# Editing a nanobody against a bacterial hydrolase

A binder at this site on a bacterial hydrolase has to satisfy acidic and aromatic side chains that lie close together. Carboxylates need polar partners when they lose their water, while phenylalanine rings favor nonpolar surfaces, and both must be accommodated across short strands, loops and helices. The binder here is a nanobody of 122 residues.

Target sequence: MKPKKYKMTCPCCGYICRSDSPKGHFNTCEICFWEDDPIQSEDPNYSGGANDISLKDAQRNFNLFGACNKEFLKFVRPVNELDIRDPEWNYFKD

Starting nanobody: QVQLAESGGGLVQAGGSLRLSCAASGRTDDLVRIGWFRQAPGKERDFVAGILLDTGSKYYADSVKGRFTITRDNYKNTLYLQMDSLKPEDTAVYYCKGKRYLGEYGYIYDVWGQGTLVTVSS

Computed backbone of the complex, before any changes:
């Protein structure tokens, strides 16, 4: 197993994690289980991507129960004191 | 280790059909999700379809809904993508991706296949 060499901000939860692929290559966030689909990042209302729900709905879900989708609650981990949230990360409102 | 091997790609006329296979081998019991992705020439990799293995829930990109169907054969550890009503814009290298979760260690670990080429002529 090669070391992960990219630092990536999860579009859903905003936390910085390490990845074996660059941004937009479908990396899975270990905190919220969001898969980094570039179409869904560019269009936060698009639900036909890798995550079956839109980015905006996933962000709301993370705020409510700590995962991008309730189907993944058994796989996610809680945020801890070592996790760094990207100050440039955007939470999409409306 | 887990290995994924795609097969079934080829040349087909528009309106035709193909079935792709993704055979999983090795330590497959920690796979959570398997999905199909594709990369057209000069474009970024896009999601096509996926399945959550413990529930059987299936997800499709809007561009393929109603034309592509995921099925699986648990005896052969193989996922299939049935592609019907193929269009020239479906031309791409198709990749299988497995998402692994090592629950005792909390690792999420992705594995990709080598890809299989699908060419749809008009």
């Amino acid at each position: 197993m090669k070391p992960k060499k990219y630092k990536m901000t999860c579009p859903c939860c905003g936390y910085i994690c390490r990845s074996d692929s660059p941004k937009g290559h479908f990396n899975t966030c270990e905190i919220c289980f969001w898969e980094d689909d570039p179409i869904q990042s560019e269009d936060p209302n698009y639900s036909g991507g890798a995550n079956d729900i839109s980015l905006k709905d996933a962000q709301r879900n993370f705020n409510l129960f700590g995962a991008c989708n309730k189907e993944f609650l058994k796989f996610v981990r809680p945020v801890n004191e070592l996790d760094i949230r990207d100050p440039e990360w955007n939470y999409f409102k409306d | 280790q887990v290995q994924l091997a795609e097969s079934g790609g080829g040349l087909v006329q528009a309106g035709g059909s193909l079935r792709l296979s993704c055979a999983a081998s090795g330590r497959t019991d920690d796979l959570v999700r398997i999905g199909w992705f594709r990369q057209a020439p000069g474009k970024e990799r896009d999601f096509v379809a996926g399945i959550l293995l413990d529930t059987g829930s299936k997800y499709y990109a809007d561009s393929v809904k109603g034309r592509f169907t995921i099925t699986r054969d648990n005896y052969k550890n193989t996922l299939y993508l049935q592609m019907d009503s193929l269009k020239p814009e479906d031309t791409a290298v198709y990749y299988c991706k497995g998402k692994r979760y090592l629950g005792e260690y909390g690792y999420i670990y992705d594995v990709w296949g080598q890809g299989t080429l699908v060419t749809v002529s008009s």

Every structure and outcome below is a computed prediction, untested by experiment. Residues are numbered sequentially along each chain, without an antibody numbering scheme. Each step edits the current lead, initially the starting nanobody, and is compared with it.

1. Lys99→Thr changes a CDR3 residue that lies against the target's Thr28 and Phe33 and forms a salt bridge with its Glu35. The design ranks far higher and becomes the current lead. Threonine keeps both packing contacts but gives up the salt bridge. The binder's Arg33 trades its hydrogen bond to the target's Ala50 backbone for one to Thr28, and packs against Phe33. Since the binder's Arg33 and Lys97 already pair with Glu35, a third long cation probably crowds the site.

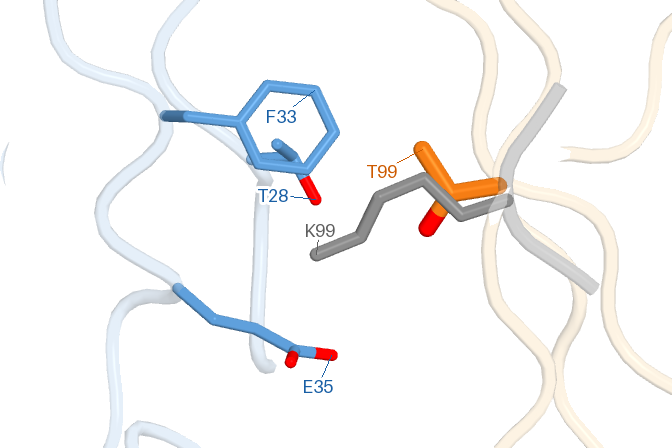
Lys99→Thr beside the target's Thr28, Phe33 and Glu35, with the old side chain gray, the new one orange and target residues blue. Throughout, dashed lines are the polar contacts of just the one model drawn; only those that persist from model to model count as bonds in the text.

2. Asp110→Tyr, also in CDR3, replaces a carboxylate that hydrogen-bonds to both the backbone and side chain of the target's Thr28. The modelled interface deteriorates, and Asp110 stays. Tyrosine rests on the target's Asn27 and Thr28 but makes neither bond, and the binder's Thr99 loses contact with Thr28. The ring seems too bulky for this polar spot.

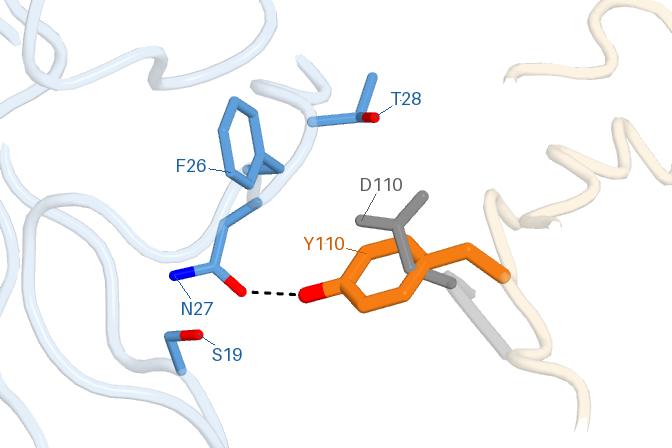
Asp110→Tyr with the target's Phe26, Asn27 and Thr28.

3. Lys97→Gln removes the charge from a CDR3 residue that bonds to the target's Phe26 backbone and pairs with Glu35. Predicted affinity is much lower, so the edit is dropped. No reliable binding pose emerges. Glutamine can donate hydrogen bonds, but it is shorter and neutral, which suggests that lysine's reach and charge help anchor the complex.

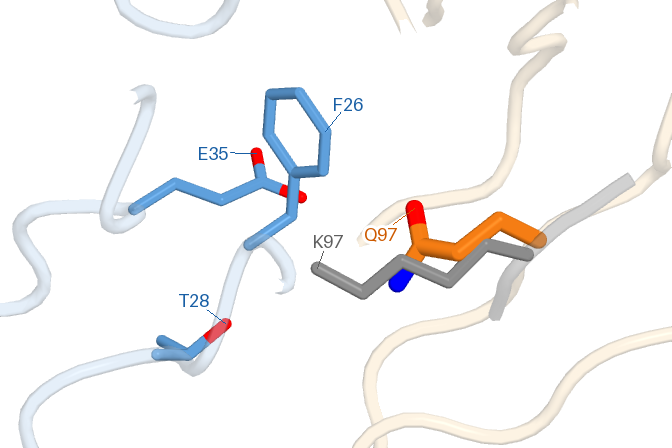
Lys97→Gln, overlaid on the earlier design's pose, with the target's Phe26, Thr28 and Glu35.

4. Arg33→Asn shortens a CDR1 residue that hydrogen-bonds to the target's Thr28, packs on Phe33 and Glu35, and forms a salt bridge with the latter. The variant ranks far lower and is discarded. Its placement on the target is uncertain. A short, neutral amide probably cannot stand in for this second positive partner of Glu35.

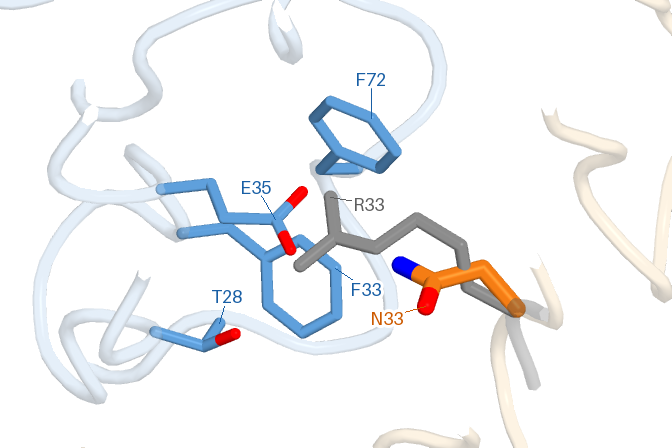
Arg33→Asn, superimposed on the earlier design's pose, with the target's Thr28, Phe33, Glu35 and Phe72.

5. Thr99→Ser takes a methyl group from the residue lying against the target's Thr28 and Phe33. The ranking is essentially unchanged, and the current lead keeps threonine. Serine exchanges the packing for a hydrogen bond to Thr28, while the binder's Arg33 moves its own bond from Thr28 to the target's Phe33 backbone. Small size appears to matter more here than the exact contacts.

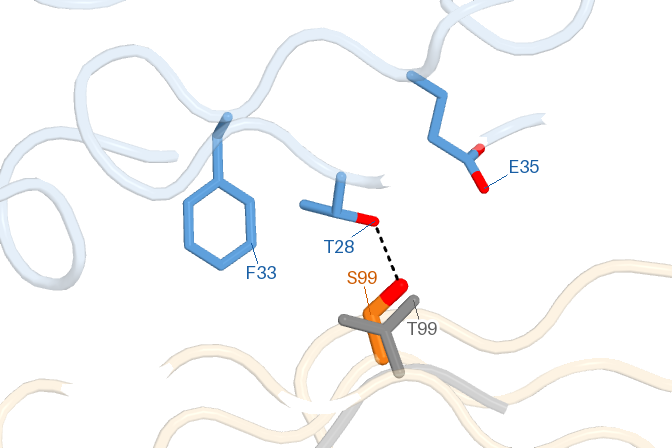
Thr99→Ser among the target's Thr28, Phe33 and Glu35.

6. Thr99→Arg puts a long cation in place of that same threonine on the target's Thr28 and Phe33. The modelled interface deteriorates sharply, and the edit is not kept. Arginine retains the packing, hydrogen-bonds to Thr28 and pairs with Glu35, but its neighbors pay. The binder's Arg33 leaves Thr28 and Phe33 for the target's Ala50 backbone, and its Asp110 loses the bond to the Thr28 backbone. Much of step 1 is reversed, supporting the idea of crowding.

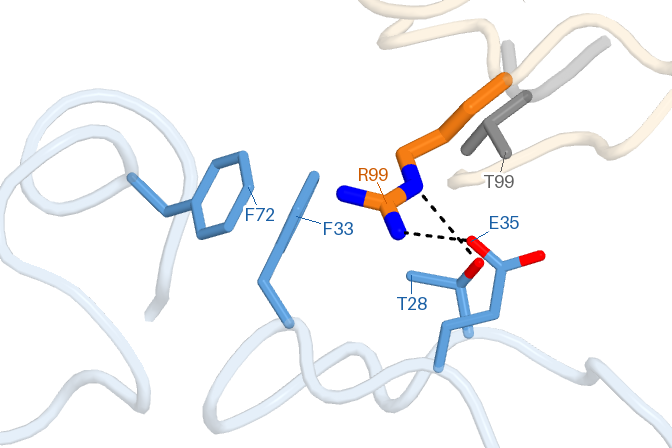
Thr99→Arg with the target's Thr28, Phe33, Glu35 and Phe72.

7. Arg33→Trp, Tyr101→Arg and Asp110→Ala come together. The old residues contact, respectively, the target's Thr28, Phe33 and Glu35; its helical Phe75; and its Thr28. Predicted affinity is far lower, and all three edits are dropped. The variant has no dependable pose. Losing the cation at binder position 33 could be enough, given step 4, but the effects cannot be separated.

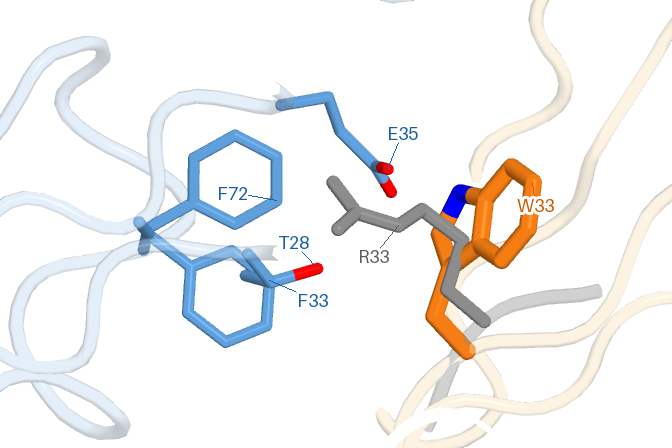
Arg33→Trp with the target's Thr28, Phe33, Glu35 and Phe72.

8. Leu52→Ile moves the branch point of a CDR2 side chain that rests on the target's Glu71 and Phe72. This design ranks higher and takes over as the current lead. Isoleucine keeps both contacts, the binder's Val32 now reaches Phe72, and its Arg33 bonds to the target's Phe33 backbone instead of Thr28. Branching nearer the backbone may let the surrounding residues fit better against the Phe72 ring.

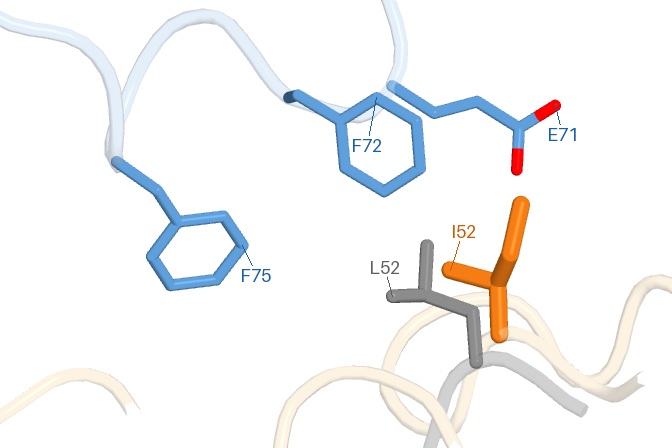
Leu52→Ile beside the target's Glu71, Phe72 and Phe75.

9. Ile52→Glu introduces a charge where isoleucine packs against the target's Glu71 and Phe72. The design ranks much lower, so isoleucine remains. The complex can no longer be modelled with confidence. A carboxylate would plausibly be repelled by Glu71 and make a poor cover for Phe72.

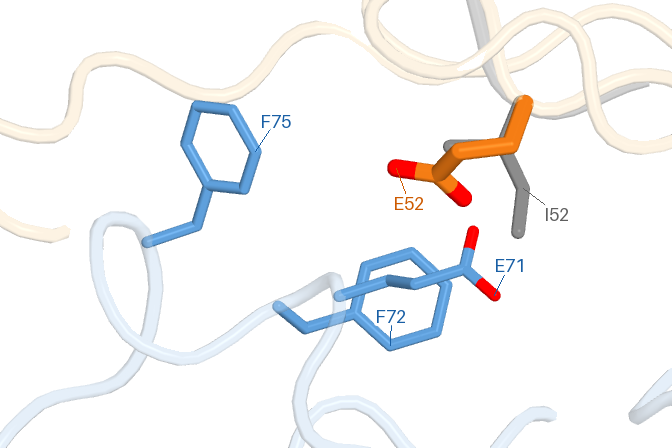
Ile52→Glu, placed on the earlier design's pose, with the target's Glu71, Phe72 and Phe75.

10. Ile34→Val, Ile52→Leu and Thr99→Arg are combined. Ile34 in CDR1 has no consistent target contact, Ile52 lies on the target's Glu71 and Phe72, and Thr99 on its Thr28 and Phe33. The modelled interface deteriorates greatly, and none is carried forward. Val34 stays out of contact, Leu52 keeps the same partners, and Arg99 again bonds to Thr28 and Glu35. The binder's Val32 loses Phe72, and its Arg33 loses the target's Phe33. Both Leu52 and Arg99 were unfavorable in single comparisons and probably contribute, while the effect of Val34 is unknown.

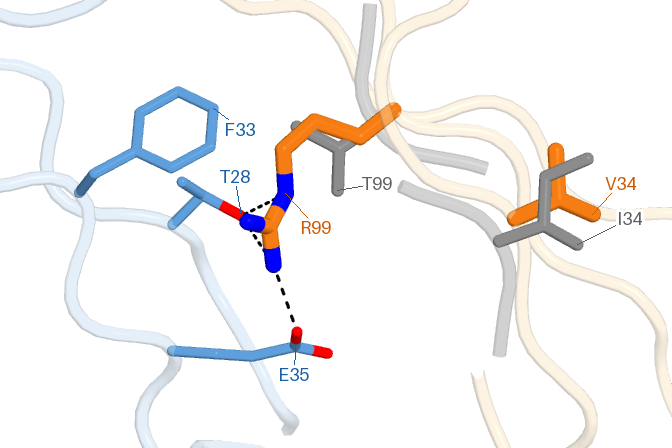
Thr99→Arg and Ile34→Val, shown with the target's Thr28, Phe33 and Glu35.

11. Arg33→Lys swaps cations at a residue that now packs on the target's Phe33, Glu35 and Phe72, bonds to the Phe33 backbone and pairs with Glu35. Predicted affinity holds about level, and the current lead is unchanged. Lysine loses the Phe33 contacts but keeps the salt bridge and the other packing. A positive charge that reaches Glu35 seems to be the main requirement.

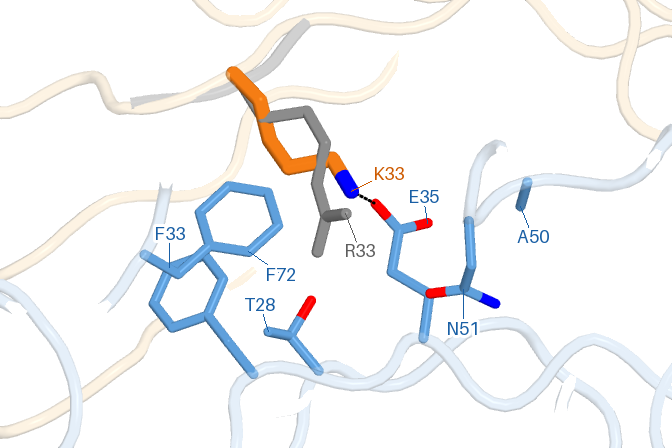
Arg33→Lys with the target's Thr28, Phe33, Glu35 and Phe72.

12. Arg33→Lys is now joined by Thr55→Ser and Asp110→Glu. Arg33 has the contacts just described, Thr55 in CDR2 only grazes the target's Glu71, and Asp110 bonds to the backbone and side chain of its Thr28. The modelled interface improves, and all three edits enter the current lead. Lys33 holds Glu35 and Phe72, Ser55 hydrogen-bonds to Glu71, and Glu110 preserves both Thr28 bonds. In the framework, Asp62 gains contact with the target's Tyr46 while Arg45 leaves its Phe26. Lysine alone made little difference, so the gain may come from either other edit or from the combination.

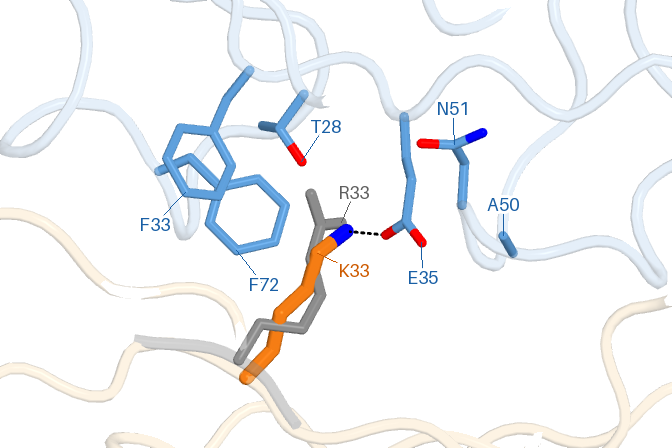
Arg33→Lys near the target's Phe33, Glu35, Ala50 and Phe72.

13. Ser57→Arg, Tyr101→Phe and Glu110→Thr change a CDR2 serine that brushes the target's Glu71, the ring on its Phe75 and the carboxylate bonded to its Thr28. The design ranks about level and is not adopted. Arg57 forms salt bridges with the target's Asp52 and Glu71, and Phe101 stays on Phe75. However, Thr110 hardly meets Thr28, and the binder's Ser55 loses its bond to Glu71. Gains and losses may cancel, though no edit is isolated.

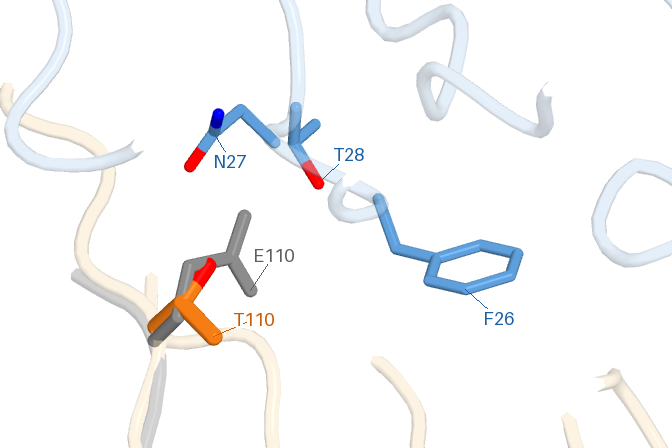
Glu110→Thr beside the target's Phe26, Asn27 and Thr28.

14. Lys33→His replaces the residue that pairs with the target's Glu35 and touches its Phe72. Predicted affinity is lower, so lysine stays. Histidine scarcely reaches Glu35, and a new bond from the binder's Ser57 to the target's Glu71 does not make up the difference. Being shorter and mostly uncharged at neutral pH, histidine probably shares the shortcomings of asparagine in step 4.

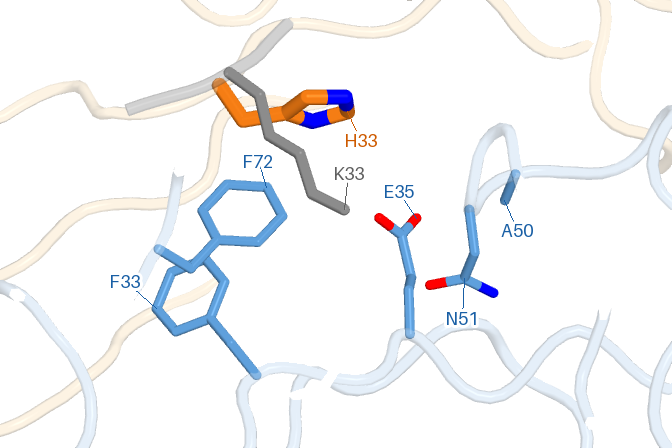
Lys33→His with the target's Phe33, Glu35 and Phe72.

15. Ser57→Asn enlarges the serine that lies in faint contact with the target's Glu71. The ranking hardly moves, and the current lead retains serine. Asparagine hydrogen-bonds to both Asp52 and Glu71 of the target. These bonds may merely replace ones to water, which would leave little net benefit.

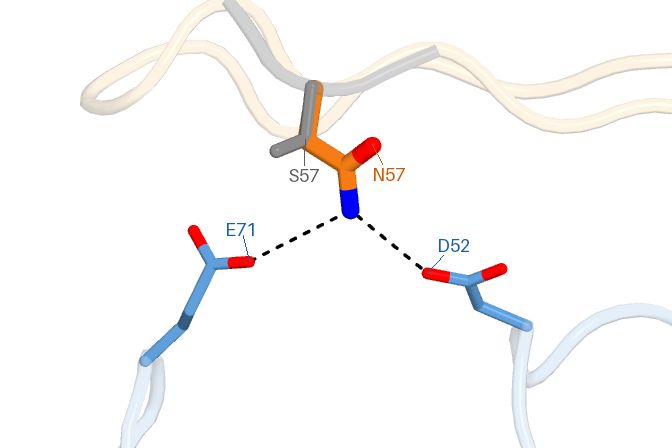
Ser57→Asn with the target's Asp52 and Glu71.

16. Lys97→Arg, Tyr107→Leu and Ile108→Tyr all fall in CDR3. Lys97 bonds to the target's Phe26 backbone and Glu35, Tyr107 has no lasting contact, and Ile108 lies on the target's Thr28, Glu30 and Phe33. The variant ranks far lower and is set aside. Arg97 keeps both bonds and Leu107 touches the target's Lys4. Tyr108 retains the old packing, reaches Phe75 and adds hydrogen bonds involving the backbone at Lys4 and Phe75. Meanwhile the binder's Val32, Phe37 and Ile52 lose the target's Phe72, Ala50 and Glu71, respectively. Extra bulk may shift the whole nanobody, but the contacts do not reveal which edit is responsible.

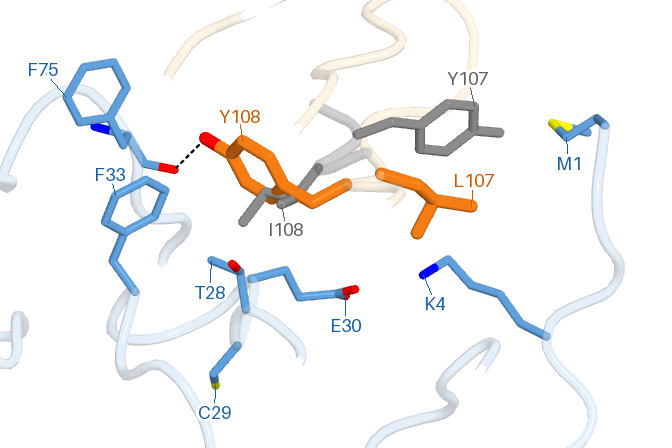
Ile108→Tyr and Tyr107→Leu with the target's Lys4, Thr28, Glu30, Phe33 and Phe75.

17. Tyr59→Ala removes a CDR2 ring that packs on the target's Ala50 and Asp52 and hydrogen-bonds to the Ala50 backbone. The modelled interface deteriorates, and tyrosine is retained. Alanine touches only Asp52. Some contacts form elsewhere, but the binder's Val32, Phe37 and Thr99 lose the target's Phe72, Ala50 and Phe33, respectively. The tyrosine probably helps seat the nanobody against this target loop.

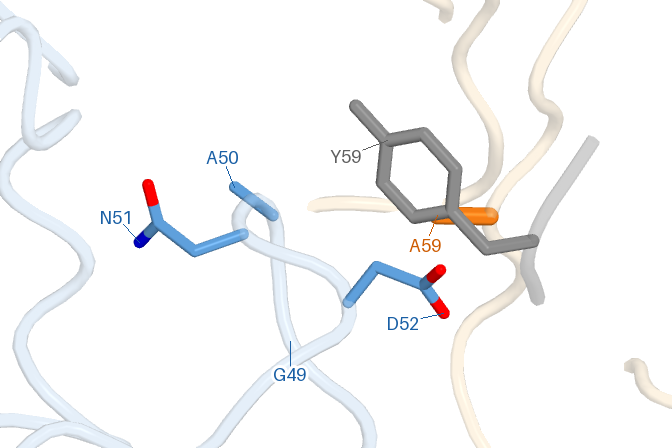
Tyr59→Ala beside the target's Gly49, Ala50, Asn51 and Asp52.

The best design overall is the current lead from step 12, carrying Arg33→Lys, Leu52→Ile, Thr55→Ser, Lys99→Thr and Asp110→Glu. It ranks far higher than the starting nanobody, and its interface is predicted with confidence.

Final nanobody: QVQLAESGGGLVQAGGSLRLSCAASGRTDDLVKIGWFRQAPGKERDFVAGIILDSGSKYYADSVKGRFTITRDNYKNTLYLQMDSLKPEDTAVYYCKGTRYLGEYGYIYEVWGQGTLVTVSS

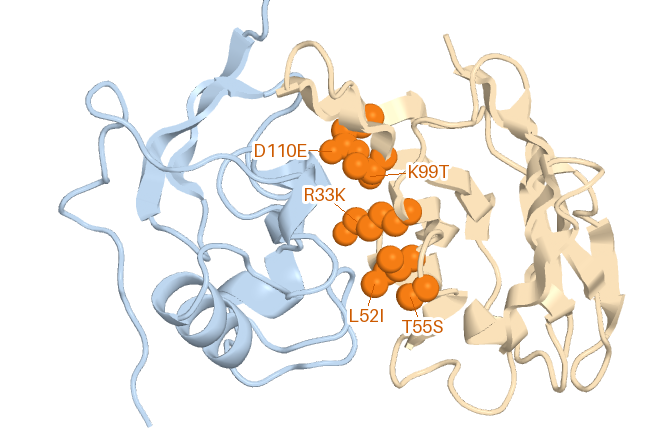
The whole final complex, with the target pale blue, the binder pale orange and side chains that differ from the start as orange spheres.

For this target, the predictions favor two long cations facing its Glu35: lysine at binder position 97 and lysine or arginine at 33. Nearby, they favor a small threonine or serine at 99, and a carboxylate at 110 that bonds to the target's Thr28. Isoleucine at binder position 52 suits the target's Phe72, and tyrosine at 59 suits its Ala50 loop.

In the final model, the binder's Val32, Tyr101 and Ile108 cover the target's aromatic patch of Phe33, Phe72 and Phe75, while framework Phe37 and Trp112 meet its Phe26. The binder's Asp54 and Ser55 pair with the target's Lys74 and Glu71, respectively. None of these binder residues was tested alone.

The predictions argue against a third cation at binder position 99, a shorter neutral residue at 33 or 97, an acid at 52, a bulky ring at 110 and removal of the ring at 59. Extra polar bonds from position 57 bring no clear predicted gain, and new contacts are a poor bargain when they displace the ones their neighbors already make.